Engineer: Which surface does this 67-residue minibinder cover?

Analyst: A stretch of exposed loops and strand, with a few helical residues, on a TonB C-terminal domain-containing protein from a Verrucomicrobiota bacterium. All structures and binding effects here are computed predictions, not measurements.

Engineer: The target is: MIWPLIRGIMLRGICISTLITSQPLKAYPVRILGPSNWSSSAVDAHGVRHSGRQYKGENSPWMDDAIKTVKPEYGYTERAHRVGGFGLYRVMLDLKTGAVTKVTLIQSTGVPALDDNAMKALHQWLWKPGRWKEVDVPIAFLPFNR

The starting binder, our current lead, is: QDSFKPDYLFRVYGNPSEETLEKLDEFLDRLDEAKTRKERRKIIKEARKFAKENGVELEILPYIRAQ

Predicted starting complex, target first:
Amino acid sequence: MIWPLIRGIMLRGICISTLITSQPLKAYPVRILGPSNWSSSAVDAHGVRHSGRQYKGENSPWMDDAIKTVKPEYGYTERAHRVGGFGLYRVMLDLKTGAVTKVTLIQSTGVPALDDNAMKALHQWLWKPGRWKEVDVPIAFLPFNR
Amino acid sequence: QDSFKPDYLFRVYGNPSEETLEKLDEFLDRLDEAKTRKERRKIIKEARKFAKENGVELEILPYIRAQ
Repeated sequence: MIWPLIRGIMLRGICISTLITSQPLKAYPVRILGPSNWSSSAVDAHGVRHSGRQYKGENSPWMDDAIKTVKPEYGYTERAHRVGGFGLYRVMLDLKTGAVTKVTLIQSTGVPALDDNAMKALHQWLWKPGRWKEVDVPIAFLPFNR
Repeated sequence: QDSFKPDYLFRVYGNPSEETLEKLDEFLDRLDEAKTRKERRKIIKEARKFAKENGVELEILPYIRAQ
């Protein structure tokens, strides 16, 4: 079923179409819809933040610099009940070693158990030393193959 | 070969035809199957060009897929 464009009706300045027209353009998932702010970023050794959006879908330098990665575990119960989500996690790095020192939640999947698994996995990551103090990593829990 | 290969999502804005969505899905499959950074870059550029030619805005989102 295609999400139809809903037409609003103006009634005394109360406008359902205002809610529709004030929203961004409707997104149709080719695969899976993520939140509009869900993207990678990093803070370099000089404290400057860089947005992954500037790479227009190509891999960002800070994600290229990840030398050990571990995918989060998707719990069987959550997957079986089609419980999923999109999470964004801030990984703090030791510049000298590239080791993960802390992981904090920026955007929750809405499911604490999934967020816990994401953060547990990210604590096992390792970055190339000397370049990045902080990396925001987007993680998705998707209950289907695509 | 990259040291890290993400998974990808496409988000499409506008009023895409079913044919446009099918073609974008084919681009996403090609992107997931690509073995090299050069291949992925080429596919990304082609997908963005296709989207522009078909009047839709395409956002390509690299991410980590839980398993």

With R11K and E18D, is binding tightened or loosened?

Analyst: Seemingly neither, in the prediction, so neither edit is kept. Binder R11 lies along target L33 to S36, hydrogen-bonding to the backbone. Lysine only grazes that loop, and binder D18 only grazes target Y28. Why the lost bonds cost nothing is unclear.

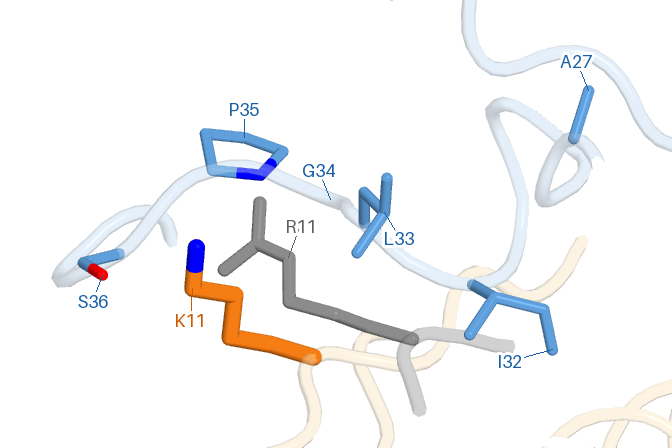
R11K near target I32 to S36, with the old side chain gray, the new one orange and target residues blue. Throughout, dashed lines are the polar contacts of just the one model drawn; a bond that most other predictions lack is treated as absent in the text.

Engineer: Do R37K and P62N hurt binding?

Analyst: Yes, they are predicted to hurt, and are dropped. Binder K37 keeps the salt bridge to target D64, and strand residue N62 adds a hydrogen bond to target G57. Those contacts don't explain the decline; losing proline's rigidity might.

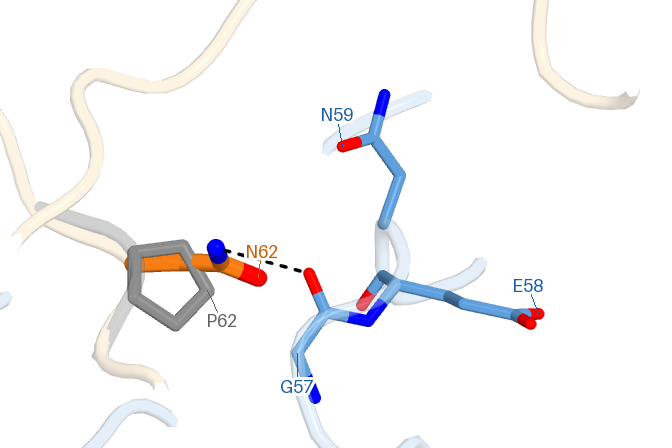
P62N beside target G57, E58 and N59.

Engineer: Might L9F with R65K bind more poorly?

Analyst: Yes, poorer binding is expected. On the binder's first strand, L9 rests against target R31, I32 and W38, whereas phenylalanine meets L33 instead. In the binder's tail, K65 loses arginine's hydrogen bonds to the target's F144 and N145 backbone. Either could be responsible.

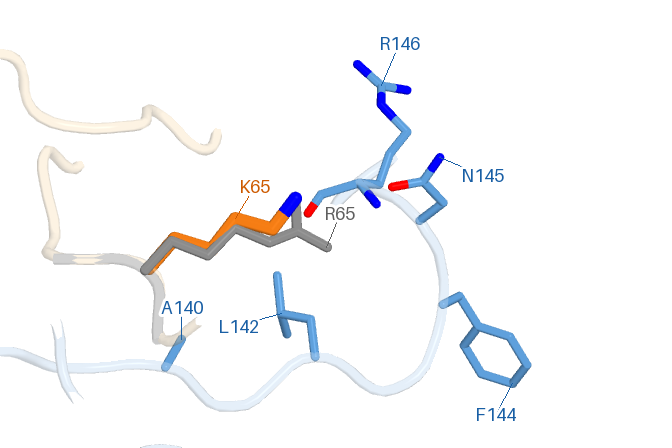
R65K near target L142, F144 and N145.

Engineer: What verdict would you give V12I with K45R?

Analyst: Neutral; predicted binding is flat, so the current lead stays. Neither binder position had a steady contact. Now I12 brushes target I9, and R45 forms a salt bridge with target E58, perhaps redundant because binder R41 already pairs with it.

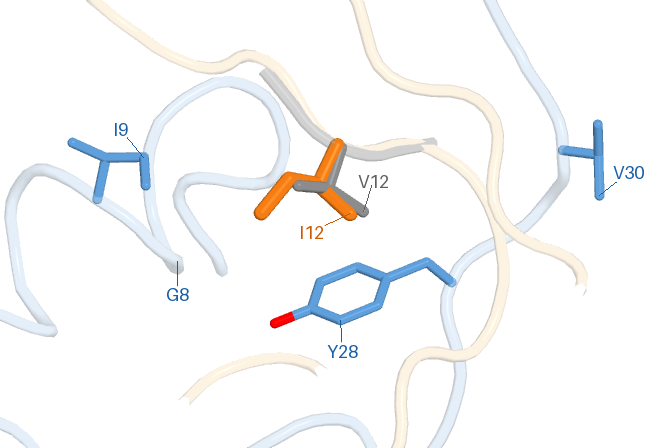
V12I near target I9 and Y28.

Engineer: Do I60N and L61F make a weaker binder?

Analyst: Yes, far weaker in the prediction. On the binder's second strand, F61 gains packing on target W38, while N60 trades packing on target G57 for a backbone hydrogen bond. Putting a polar amide in a hydrophobic position may be costly, though neither edit is isolated.

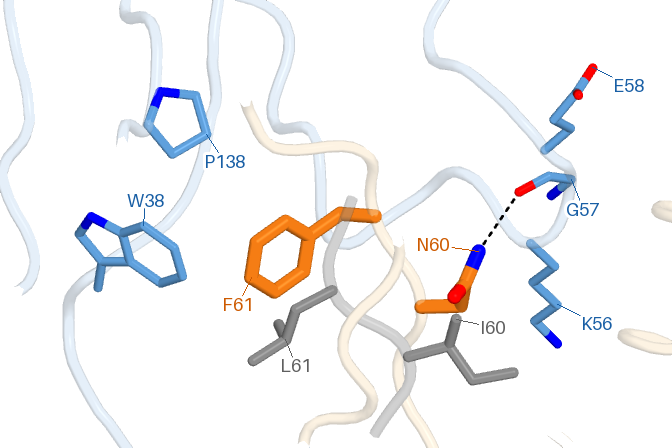
I60N and L61F with target W38 and G57.

Engineer: Does I44M tighten or loosen binding?

Analyst: It tightens predicted binding, and this becomes the current lead. In the binder's second helix, methionine covers target G57 and E58 just as isoleucine did. Nearby, binder R48 exchanges a like-charge encounter with target K56 for a hydrogen bond to its backbone. The flexible, unbranched side chain may let that loop settle better.

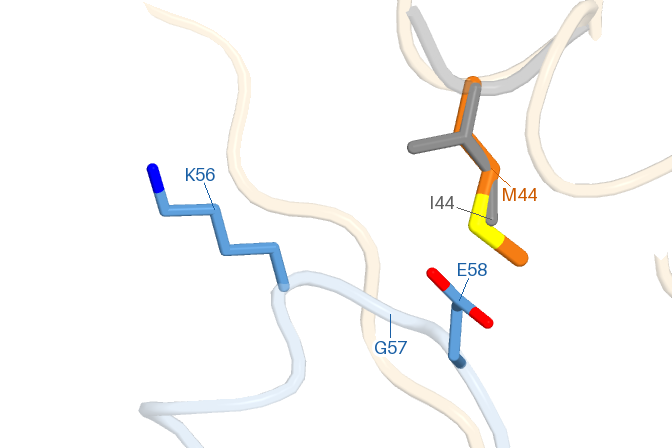
I44M by target K56, G57 and E58, with the old binder laid onto the new pose.

Engineer: Do E22T and A66V hurt?

Analyst: Yes, modelled binding suffers. Binder T22 loses the salt bridge to target K26. In the tail, V66 still meets target P72 and F141 and adds Y74, but the pose shifts and binder Q67 loses its backbone bond to P72. Valine may be too bulky, although the lost charge could also matter.

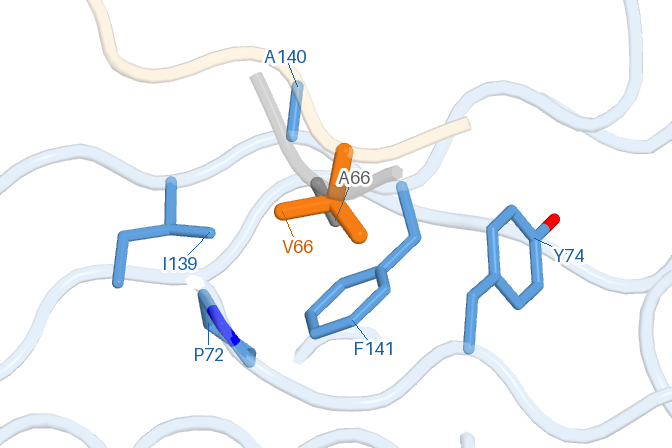
A66V among target P72, Y74 and F141.

Engineer: Might F4L with R48W bind more poorly?

Analyst: No, binding should be similar, and the current lead stands. In the binder's opening loop, F4 touches target N59, M63 and T69; leucine touches T69 and W125. Binder W48 leans on target K56 instead of hydrogen-bonding to it, so that bond looks dispensable.

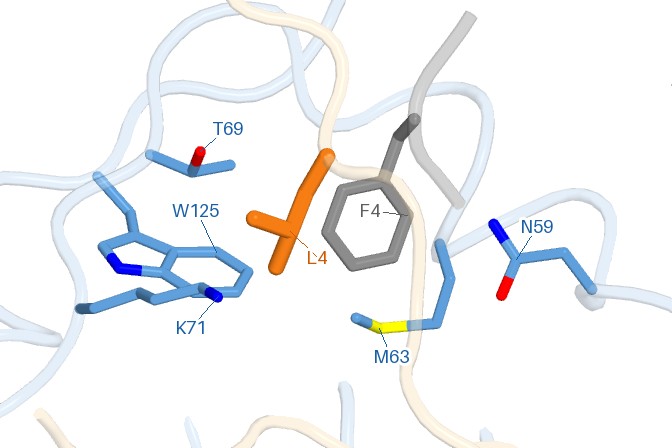
F4L near target M63, T69 and W125.

Engineer: Your verdict on V12D with R48W?

Analyst: Strongly unfavourable; predicted binding drops so far that no reliable pose emerges. Binder V12 only brushed target R31, and the new contacts cannot be read. Since the last round tolerated R48W, suspicion falls on aspartate, a charged and poor strand former replacing a good one.

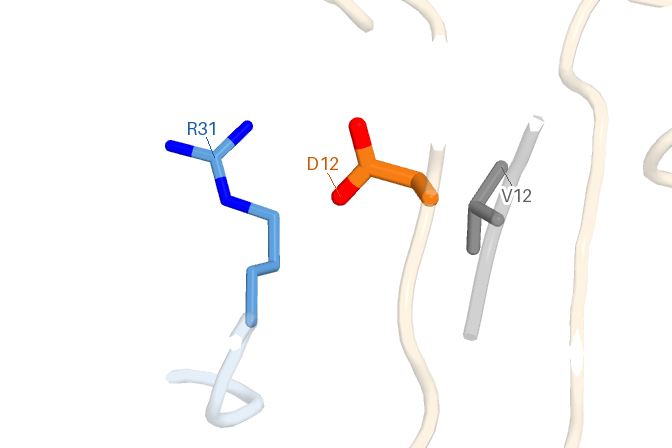
V12D with target R31.

Engineer: Do F4L and M44R weaken the binder?

Analyst: Yes, it is predicted to be weaker. Binder L4 makes only glancing contacts, while R44 keeps the packing on target G57 and E58 and adds a salt bridge to E58. F4L was tolerated earlier, so arginine is the likelier cause, perhaps crowding positive charge beside binder R37 and R41.

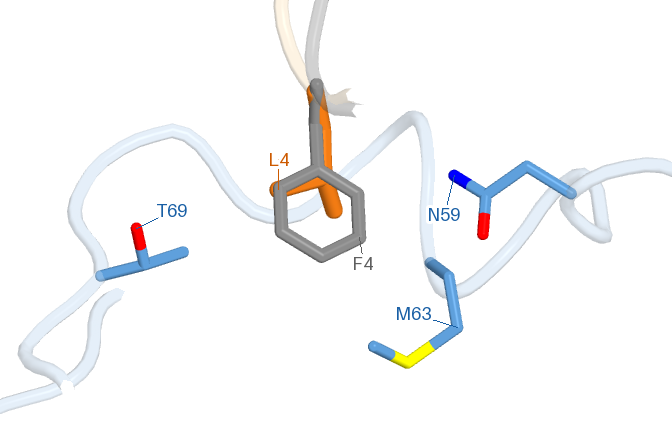
F4L near target N59, M63 and T69.

Engineer: With F4N and D25N, tightened or loosened?

Analyst: Tightened, by the look of the prediction, and both join the current lead. Binder N4 replaces aromatic packing with hydrogen bonds to the target backbone at N59, M63, D64 and A66. In the first helix, binder N25 leaves target I9 to rest on P29 and hydrogen-bond to R31. Amides can both donate and accept hydrogen bonds, which may suit these loops, but the credit can't be divided.

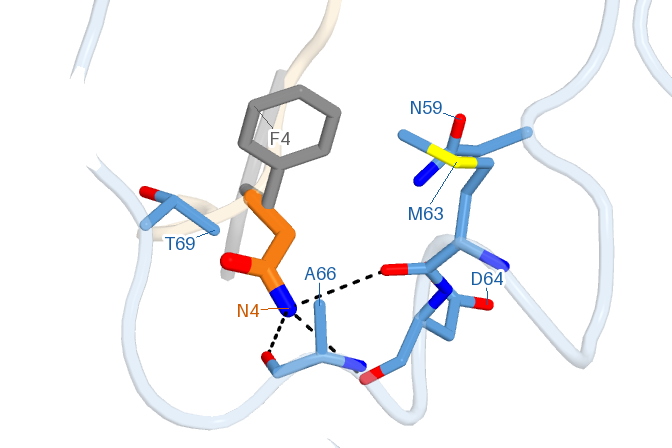
F4N with target N59, M63, D64 and A66.

Engineer: Does Y63P hurt?

Analyst: Yes, badly, according to the prediction. Binder Y63, at the start of the tail, spans target W38, P138, A140 and L142. Proline keeps only P138 and A140, and the pose shifts. Losing the aromatic ring against W38 could explain it, as could constraining the backbone just before binder I64 pairs with the target's strand.

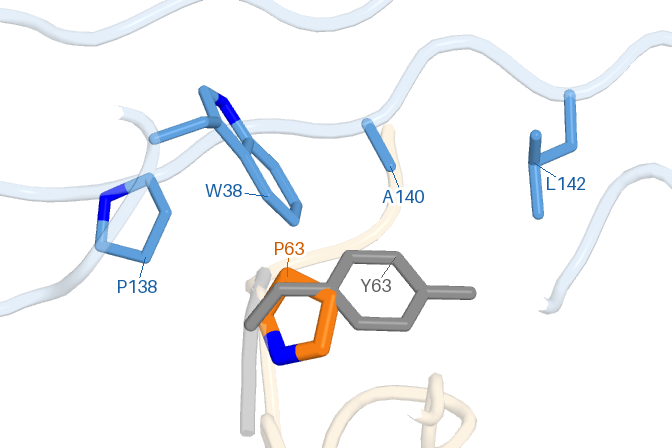
Y63P with target W38, P138, A140 and L142.

Engineer: Might R37K with Q67R bind more poorly?

Analyst: No, similar binding is expected, and neither is kept. Binder K37 preserves the salt bridge to target D64. Terminal R67 brings a like charge near target K71 but retains the backbone bonds to P72 and Y74, which probably matter more than its side chain. This also points to P62N as the earlier problem.

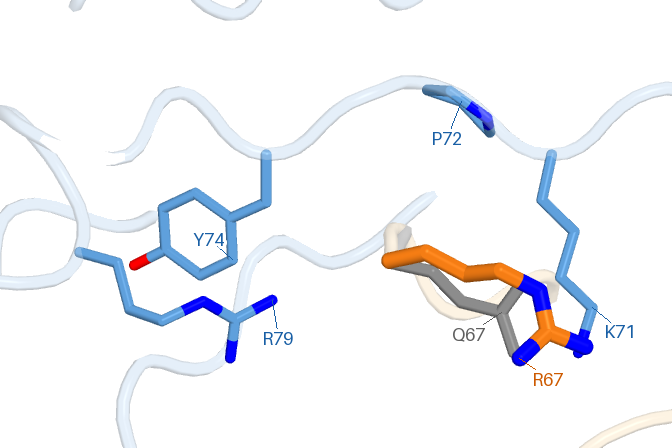
Q67R beside target K71, P72 and Y74.

Engineer: What verdict for Y8L with Y63H?

Analyst: Favourable; predicted binding goes up, and both enter the current lead. Binder position 8 scarcely reaches target G57 either way. Binder H63 lets go of target L142 but, unlike proline, keeps an aromatic ring against W38. Binder R11 gains hydrogen bonds to target S36, W38 and S39, while binder N4 loses several of its own. The binder may seat better, though either edit could be the cause.

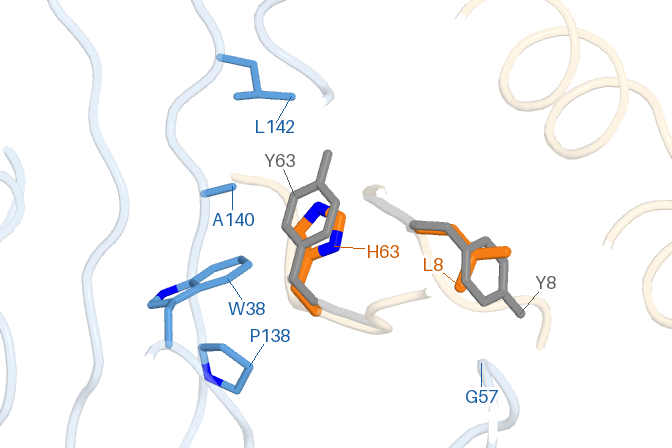
Y63H and Y8L with target W38, G57, P138 and A140.

Engineer: Does A66M make a weaker binder?

Analyst: Yes, a far weaker one is predicted. Binder A66 nestles against target P72 and F141, its backbone bonded to A140. Methionine loses all of that and merely skims target Y74, L142 and N145. Together with the valine result, this suggests room for only a small side chain.

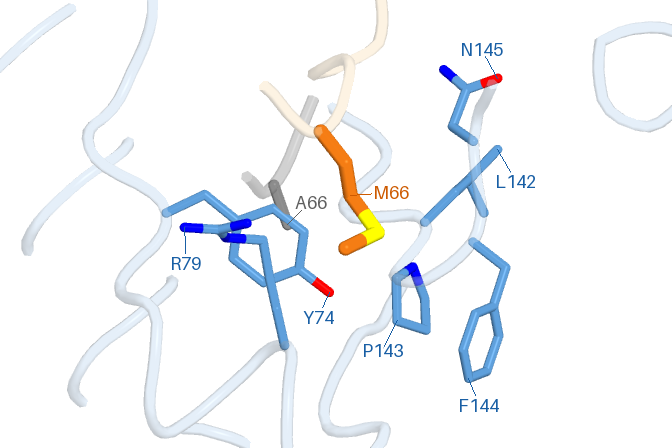
A66M near target Y74, L142 and N145, with the old binder laid onto the new pose.

Engineer: Do L9G and N25Q tighten or loosen binding?

Analyst: They loosen it greatly, as modelled. Glycine removes binder L9's packing on target R31, W38 and F86, and may destabilize the strand. The longer binder Q25 stays on target P29 but loses the hydrogen bonds to R31. Both losses could contribute.

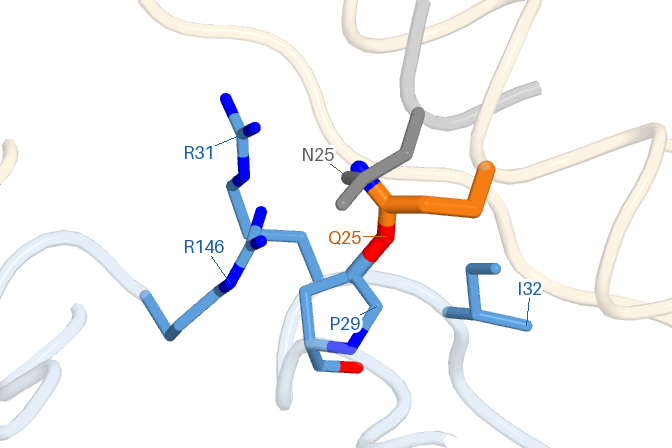
N25Q with target P29, R31 and R146.

Engineer: Do L8E and E59Q hurt?

Analyst: Yes, predicted binding falls sharply, leaving no trustworthy pose. Binder E59 had a salt bridge to target R53, which neutral glutamine cannot form. Binder L8 hardly touched the target, but a charge there might disturb the fold. The two explanations can't be separated.

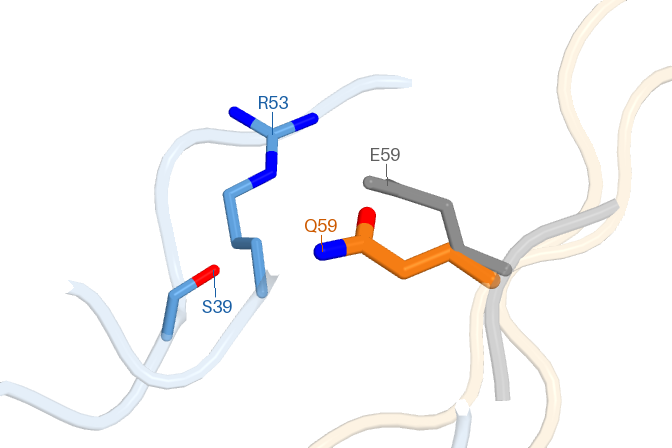
E59Q near target S39 and R53, with the variant laid onto the earlier design's pose.

Engineer: Which design is best overall?

Analyst: The one carrying F4N, Y8L, D25N, I44M and Y63H. It is predicted to bind far better than the start, with a confidently modelled interface.

Its sequence is: QDSNKPDLLFRVYGNPSEETLEKLNEFLDRLDEAKTRKERRKIMKEARKFAKENGVELEILPHIRAQ

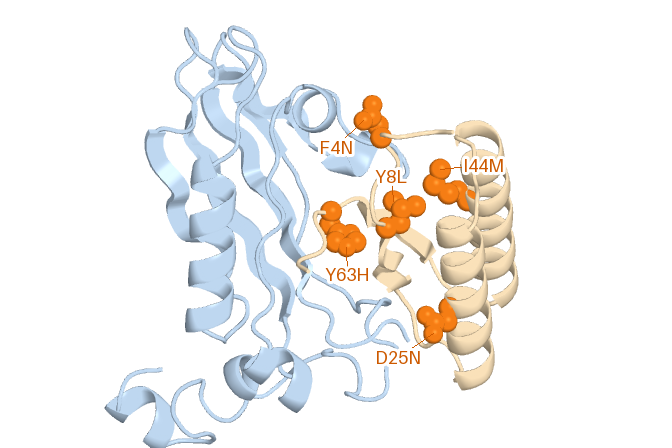
The final complex, with the target pale blue, the binder pale orange and the changed side chains as orange spheres.

Engineer: So what does this target want from a binder?

Analyst: The predictions favor backbone pairing in two places: binder F10 and V12 along target R31 and L33, and binder I64, A66 and Q67 along target P138, A140, P72 and Y74. Around these, they favor leucine at binder position 9 and an aromatic ring at 63, both against target W38, a small alanine at 66, and methionine at 44 over target G57.

The best design also places binder N25, D29 and D32 around target R31, binder E59 opposite target R53, and binder R65 by target L142. Amides at binder positions 4 and 25 are favored as a pair.

The clearest things to avoid are proline at binder position 63 and bulk at 66. Paired edits also warn against charge at 8, 12 or 44, glycine or phenylalanine at 9, and asparagine at 60 or 62. An extra salt bridge or hydrogen bond is no guarantee of better predicted binding.